The nanobody covers an exposed helix on a response regulatory domain-containing protein from Elusimicrobiota, together with the neighbouring strand and a patch near the end of the chain. Nothing here has been tested at the bench: structures and effects on binding all come from a model.

Target: MKKRILIVEDEASIIDLLTLVLTREGYEVFSCQTGRDAIATIKKVHPHLVILDVMLPGLDGASIVKIMSEDETLSSIPVIITSALVESEKLFSTHPQVKAFCSKPFVLTDFVAKAKQALGD

Starting nanobody: EVQLQASGGGLVQAGGSLRLSCAASGRTFDISVMAWFRQAPGKEREFVTAILWSSDYTSYTDSVKGRFTISRDNAKNTVYLEMNSLKPEDTAVYYCATLIRDRDDNTIIRGPGLYWGQGTQVTVSS

A model of the two together, with the target as the first chain:
């Protein structure tokens, strides 16, 4: 059974790049391009990992993590935060669901390693 | 609908160079990323490099940085891999790949599979 990864990211090219490398690792990859749809999409997909951009149209990544942490059905799902803004790491540094912070632009091999670690692979 | 043809492999001495090509045909309109992977004997297929179709954005695995260069020719629907300073560890079958999405009208984009070309063998002798 493949583990499921949800990418919440508004840039299609970043989604495609991450989907390409994560699918090769044996994961089933889903994506969502707005923060507004993120929570409903998480509930529909039941992902084992959420990769979450901080700056999203609709609902930002910090708000999404907060909503996830307050919902007992979602609070155990690990999250990797992505951001072009290094200082946003401090917003998440003590949050138990956030397993890694990846600044843009990515080193794809480092990103894959962090995803595997978050999934216990 | 999309077909990928990788070519340009061969036998080369350590320190040598090769240039691989991957030509896409069929329904190429939706190409957004092209990548090279490689599979050495007894190992799993691993990521080498990728290029975005509409920008200069590239990504490389650490072991090939500075030695390999990916480039594209959109008019020919072709990507190239220029491999310099080759090492015996680069010996592998090299595969090109692209991602094709099933299009639908919802906000959930299921990431289907990678589409693979047939591989081309690169052998680097010591």
């Amino acid at each position: 059974m493949k583990k499921r990864i949800l990418i919440v990211e508004d840039e299609a090219s970043i989604i495609d790049l991450l989907t390409l490398v994560l699918t090769r690792e044996g994961y089933e990859v889903f994506s969502c391009q707005t923060g507004r749809d993120a929570i409903a999409t998480i509930k529909k997909v039941h992902p084992h990992l959420v990769i979450l951009d901080v700056m999203l149209p609709g609902l930002d990544g910090a708000s999404i993590v907060k909503i996830m942490s307050e919902d007992e059905t979602l609070s155990s799902i690990p999250v990797i935060i992505t951001s072009a803004l290094v200082e946003s790491e401090k917003l998440f540094s003590t949050h138990p669901q956030v397993k890694a912070f990846c600044s843009k632009p990515f080193v794809l091999t480092d990103f894959v390693a962090k995803a595997k670690q978050a999934l216990g692979d | 609908e999309v077909q990928l043809q990788a070519s340009g492999g061969g036998l080369v001495q350590a320190g040598g160079s090769l240039r691989l090509s991957c030509a896409a045909s069929g329904r190429t309109f939706d190409i957004s990323v092209m990548a090279w992977f490689r599979q050495a004997p007894g190992k799993e297929r691993e990521f080498v490099t990728a290029i975005l179709w509409s920008s200069d954005y590239t990504s490389y695995t650490d072991s090939v940085k500075g030695r390999f260069t990916i480039s594209r020719d959109n008019a020919k629907n072709t990507v190239y891999l220029e491999m310099n300073s080759l090492k015996p560890e680069d010996t592998a079958v090299y595969y090109c790949a692209t991602l094709i999405r099933d299009r639908d009208d919802n906000t959930i984009i299921r990431g289907p599979g990678l589409y693979w070309g047939q591989g081309t063998q690169v052998t680097v002798s010591s």

Numbering runs sequentially along each chain, without an antibody numbering scheme. The target helix presents D16, L17, T19, L20, V21, T23 and R24 to the nanobody's framework and CDRs. CDR3 also runs along the target strand from E28 to S31, while CDR2 and the framework reach target P105 and L108. All mutations are in the binder, and the starting nanobody is the first lead.

## Design 1: S59L/I108D

S59L/I108D is predicted to bind far worse than the starting nanobody. Binder S59 in CDR2 rests against target L108, and binder I108 in CDR3 lies on target T41 and K44. The mutant cannot be placed reliably, so its contacts are unknown. Leucine may crowd the first site, or aspartate may remove useful nonpolar surface from the second.

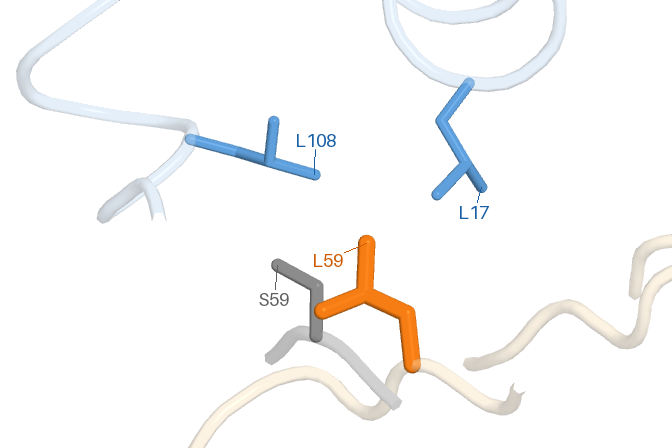
S59L beside target L17 and L108, with the old side chain gray, the new one orange and target residues blue. Dashes in these pictures mark polar contacts in a single prediction; the text counts only contacts that most of the models share.

## Design 2: R110K/L114F

With R110K/L114F, the nanobody is predicted to bind worse. Lysine keeps the salt bridge to target E28 but loses arginine's packing on F30. Phenylalanine meets the same target residues as leucine, L20, T23 and R24, while binder R45 loses its backbone hydrogen bond to R24. The bulkier ring may disturb the fit, though either mutation could be responsible.

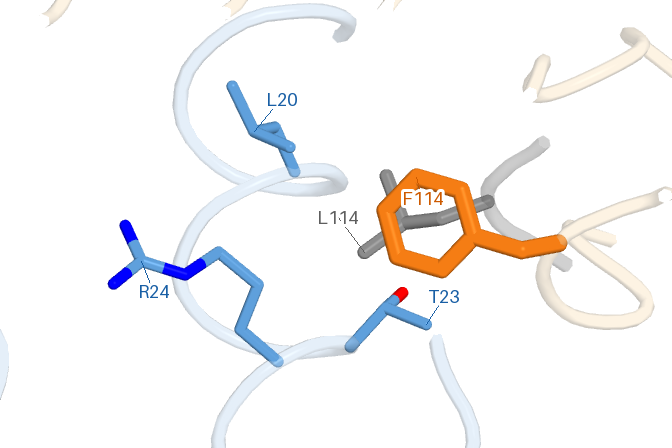
L114F with target L20, T23 and R24.

## Design 3: I109P/R110K

The pair I109P/R110K is predicted to bind worse than the current lead. Binder I109 makes a backbone hydrogen bond with target S31. Proline, which has no amide hydrogen to donate, loses that bond and leans on F30 instead. K110 now only grazes the strand, without the E28 salt bridge, suggesting a looser hold on this edge.

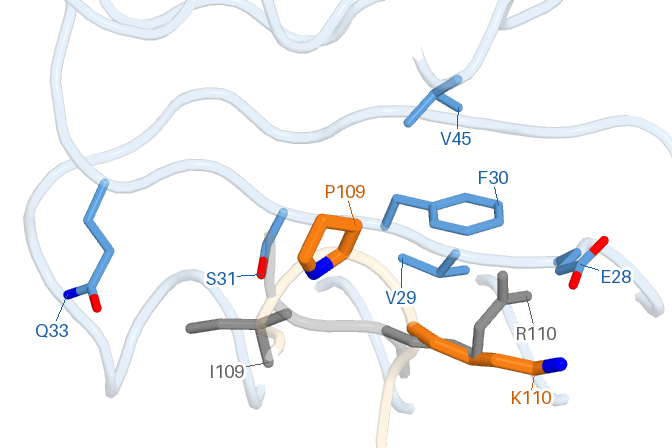
I109P/R110K near target E28, V29, F30, S31, Q33 and V45.

## Design 4: L99I

L99I is predicted to bind better and becomes the current lead. Both side chains sit against target D16 and T19, so their contacts do not explain the gain. Isoleucine branches closer to the backbone and may steady the base of CDR3. Two like-charge approaches also disappear, binder R45 to target R24 and binder D62 to target D110, which may help.

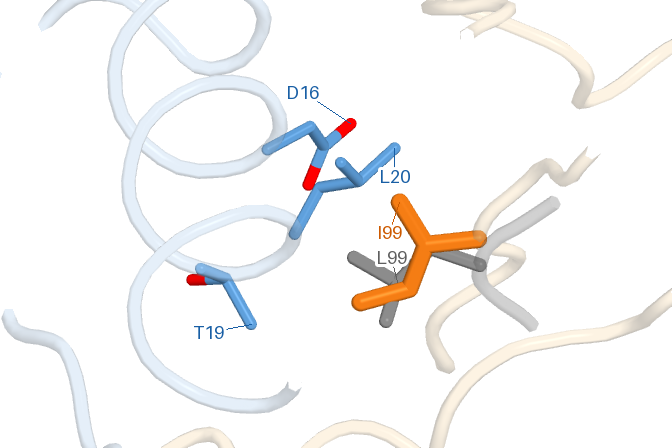
L99I with target D16, T19 and L20.

## Design 5: R110H/G111P

Adding R110H/G111P gives a nanobody predicted to bind better, and both mutations are carried forward. Histidine gives up the E28 salt bridge and only brushes target F30. Proline lies across target E28, V29 and F30, where glycine in the current lead has just a glancing contact with V29.

CDR3 also rearranges. Binder I108 leaves target T41 and K44 and takes over the S31 backbone bond from I109. Binder R101 reaches target I15, R103 forms a salt bridge with D16, and N106 pairs its backbone with Q33. The new loop arrangement plausibly outweighs the lost contacts, but neither mutation can be credited alone.

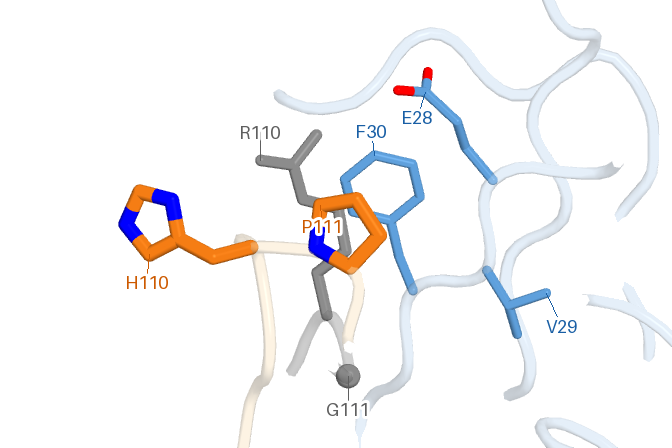
R110H/G111P near target E28, V29 and F30, with the old binder overlaid on the new pose.

## Design 6: L52I

L52I is predicted to bind about as well as the current lead, which stays in place. In CDR2, leucine touches target S13 and L17, whereas isoleucine keeps only S13. Binder N106 also stops packing against target Q33. These contacts appear to contribute little.

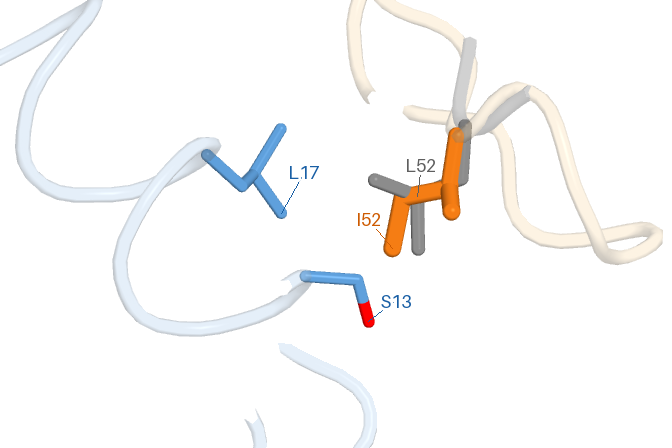
L52I with target S13 and L17.

## Design 7: V33I/I108M

The V33I/I108M mutant is predicted to bind far worse. Binder I33 in CDR1 keeps valine's contacts with target D16, L17 and L20. M108 keeps the S31 backbone bond and adds packing on F30 and S31. The losses lie elsewhere: binder Y57 leaves target P105, S59 loses a hydrogen bond to the backbone of target L108, and R101 leaves I15. Extra bulk at either site may shift the nanobody.

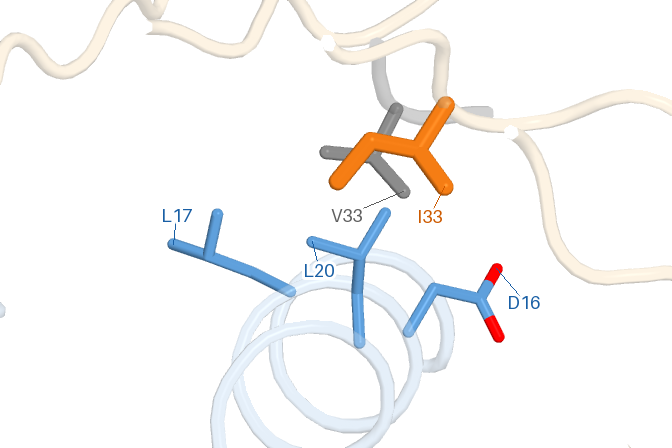
V33I with target D16, L17 and L20.

## Design 8: I109Y/L114D

Combining I109Y and L114D yields a design predicted to bind far worse. Binder residue 109 moves from target K44 to S31, where tyrosine packs and makes a backbone bond. Aspartate at 114 loses leucine's hold on target L20, T23 and R24, probably because a short, charged side chain suits this largely nonpolar surface poorly. Binder R45, R103 and N106 also lose their polar links to the target.

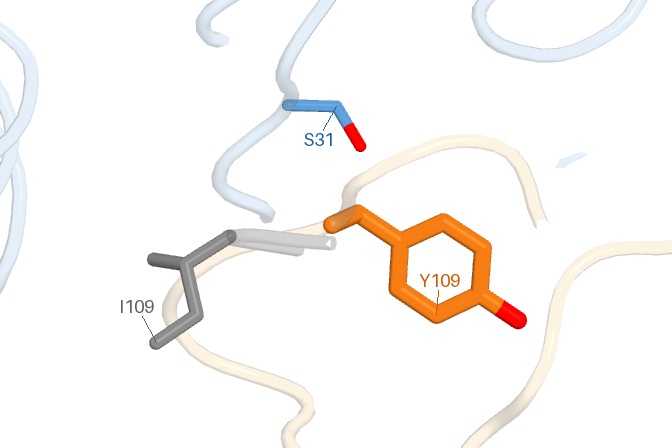
I109Y near target S31, with the old binder overlaid on the new pose.

## Design 9: I108T/I109L

I108T/I109L is predicted to bind better, and it takes over as the current lead. Threonine keeps the backbone bond to target S31 and adds a hydrogen bond through its hydroxyl, which isoleucine cannot offer. L109 gives up firm packing on target K44, only skimming it and F30, T41 and V45. Binder N106 gains target T34, while T107 loosens from T41. The added hydrogen bond is a plausible cause, though T108 is not tested alone.

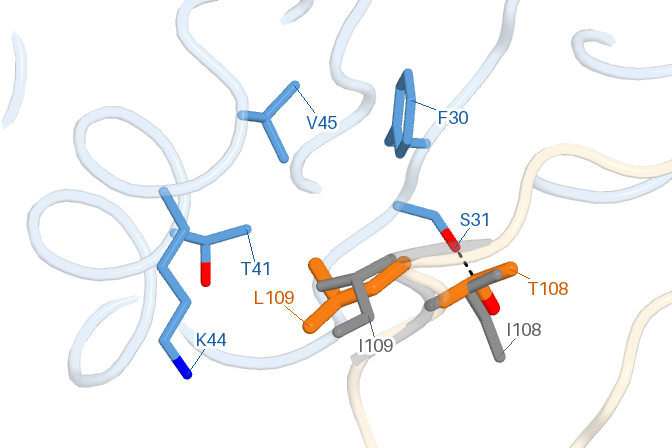
I108T/I109L near target F30, S31, T41, K44 and V45.

## Design 10: T107Q

With T107Q, the design is predicted to bind about the same and is not carried forward. Threonine makes only faint contacts, whereas the longer glutamine rests on target C32 and hydrogen-bonds to T41. Those gains may be offset, since binder R103 loses its D16 salt bridge and N106 leaves target T34.

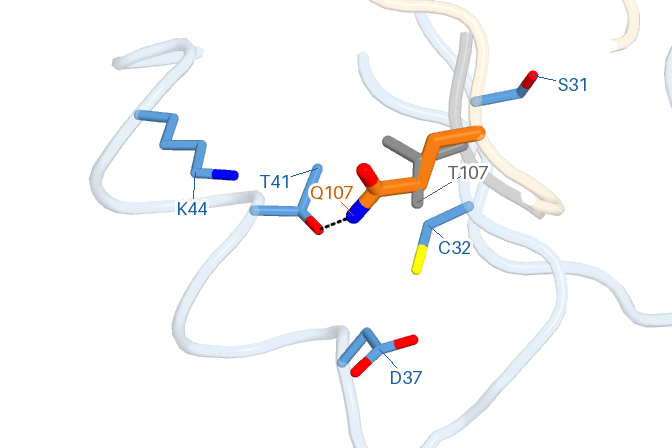
T107Q near target S31, C32, D37, T41 and K44.

## Design 11: R103S/P111A

R103S/P111A leaves predicted binding essentially unchanged, and the current lead stays. Serine loses arginine's salt bridge to target D16, while alanine keeps proline's packing on E28 and F30. Binder R101 picks up target T19 and a hydrogen bond to S31, which may compensate. Neither R103 nor the proline ring appears essential in this setting.

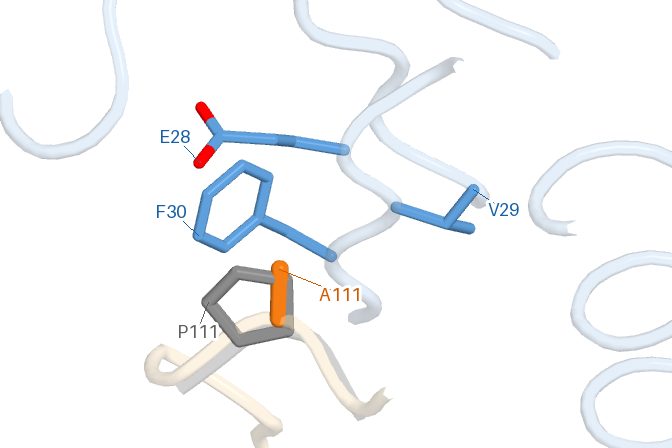
P111A with target E28, V29 and F30.

## Design 12: I99L/R101H

The combination I99L/R101H is predicted to bind far worse. In the current lead, binder I99 reaches target L20 as well as D16 and T19, and the return to leucine drops L20. Histidine, shorter than arginine and mostly neutral, trades the D16 salt bridge for a hydrogen bond and loses target I15. Binder V33 and Y57 also lose target L17 and P105, respectively. Design 4 already favors isoleucine, and the lost charge pairing probably adds to the cost.

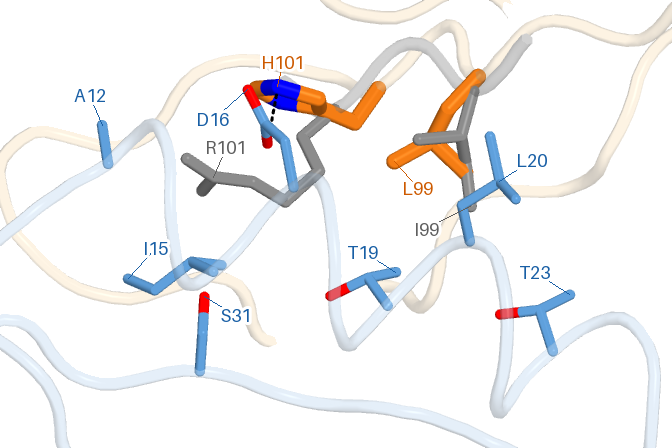
I99L/R101H near target A12, I15, D16, T19, L20, T23 and S31.

## Design 13: I99W/P111M

A nanobody carrying I99W/P111M is predicted to bind far worse. Binder I99 fits against the target helix and P111 against E28 and F30, but the mutant has no dependable pose to compare. Tryptophan may be too large for the space over the helix, and methionine may disrupt the fit along the strand.

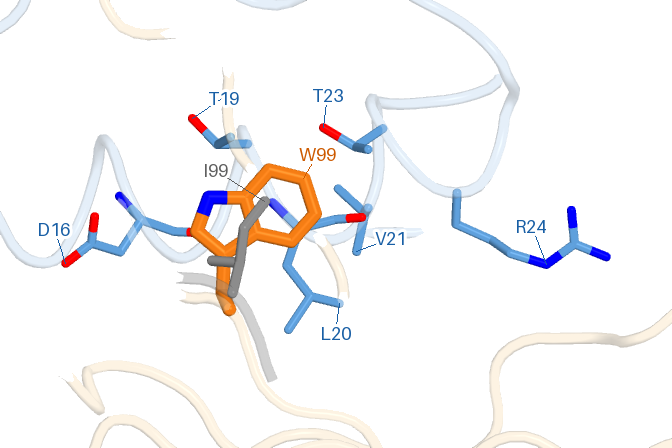
I99W near target D16, T19, L20, V21, T23 and R24, with the variant overlaid on the earlier design's pose.

## Design 14: N106G

N106G is predicted to bind on a par with the current lead and is not kept. Glycine preserves the backbone hydrogen bond to target Q33 but loses asparagine's packing on T34, suggesting that the side chain adds little here.

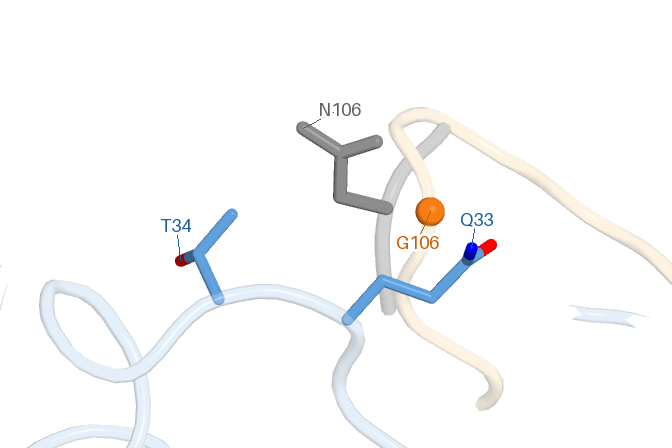
N106G with target Q33 and T34.

## Design 15: L109F/L114A

With L109F/L114A, the design is predicted to bind far worse. Phenylalanine, like leucine at 109, only brushes the target. Alanine at 114 is too short to cover target L20, T23 and R24, retaining just a light touch on L20. Binder T108 also loses its side-chain bond to S31, and R103 its salt bridge. As in design 8, lost packing at 114 is a likely contributor, though both designs also change 109.

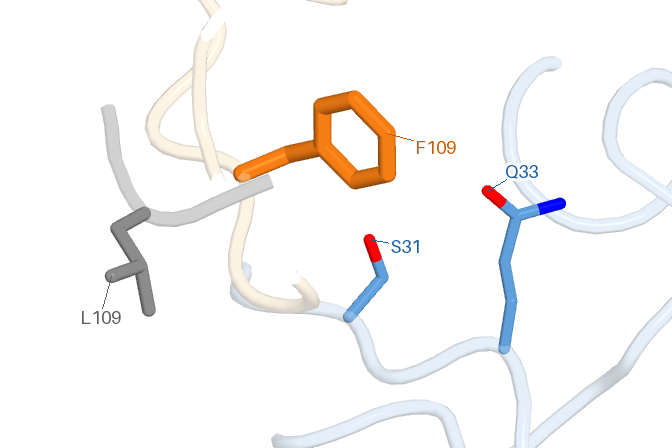
L109F near target S31 and Q33, with the old binder overlaid on the new pose.

## What the target favors

The best overall is design 9, which carries L99I/I108T/I109L/R110H/G111P. It has a confidently modelled interface and is predicted to bind far better than the starting nanobody.

Final nanobody: EVQLQASGGGLVQAGGSLRLSCAASGRTFDISVMAWFRQAPGKEREFVTAILWSSDYTSYTDSVKGRFTISRDNAKNTVYLEMNSLKPEDTAVYYCATIIRDRDDNTTLHPPGLYWGQGTQVTVSS

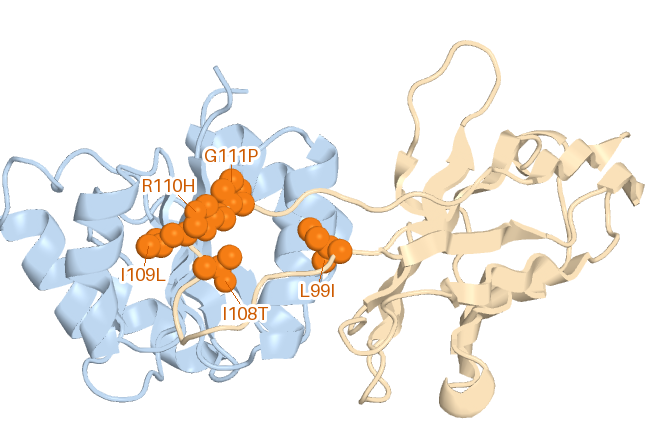
The final complex, with the target pale blue, the binder pale orange and side chains that differ from the start as orange spheres.

On the target helix, the predictions favor medium-sized nonpolar side chains around L20. Binder V33, A35, F37, I99 and L114 cover this residue, with isoleucine preferred to leucine at 99. Target D16 is met by binder S32 and the positive charge of R101, while a second salt bridge from R103 appears optional. Binder F47, Y57 and S59 cover the patch around target P105 and L108.

Along the target strand, the predictions favor backbone pairing and compact side chains: threonine at binder 108 to hydrogen-bond with S31, and proline or alanine at 111 against E28 and F30. A salt bridge to E28 is not required, and binder positions 52, 106 and 107 tolerate the substitutions tried.

The changes to avoid are known only from paired mutations, so their individual costs are uncertain. The predictions argue against added bulk at binder 33, 59 or 99, histidine in place of R101, aspartate or methionine at 108, proline or an aromatic at 109, lysine at 110, methionine at 111, and replacing L114 with a tiny, acidic or aromatic side chain.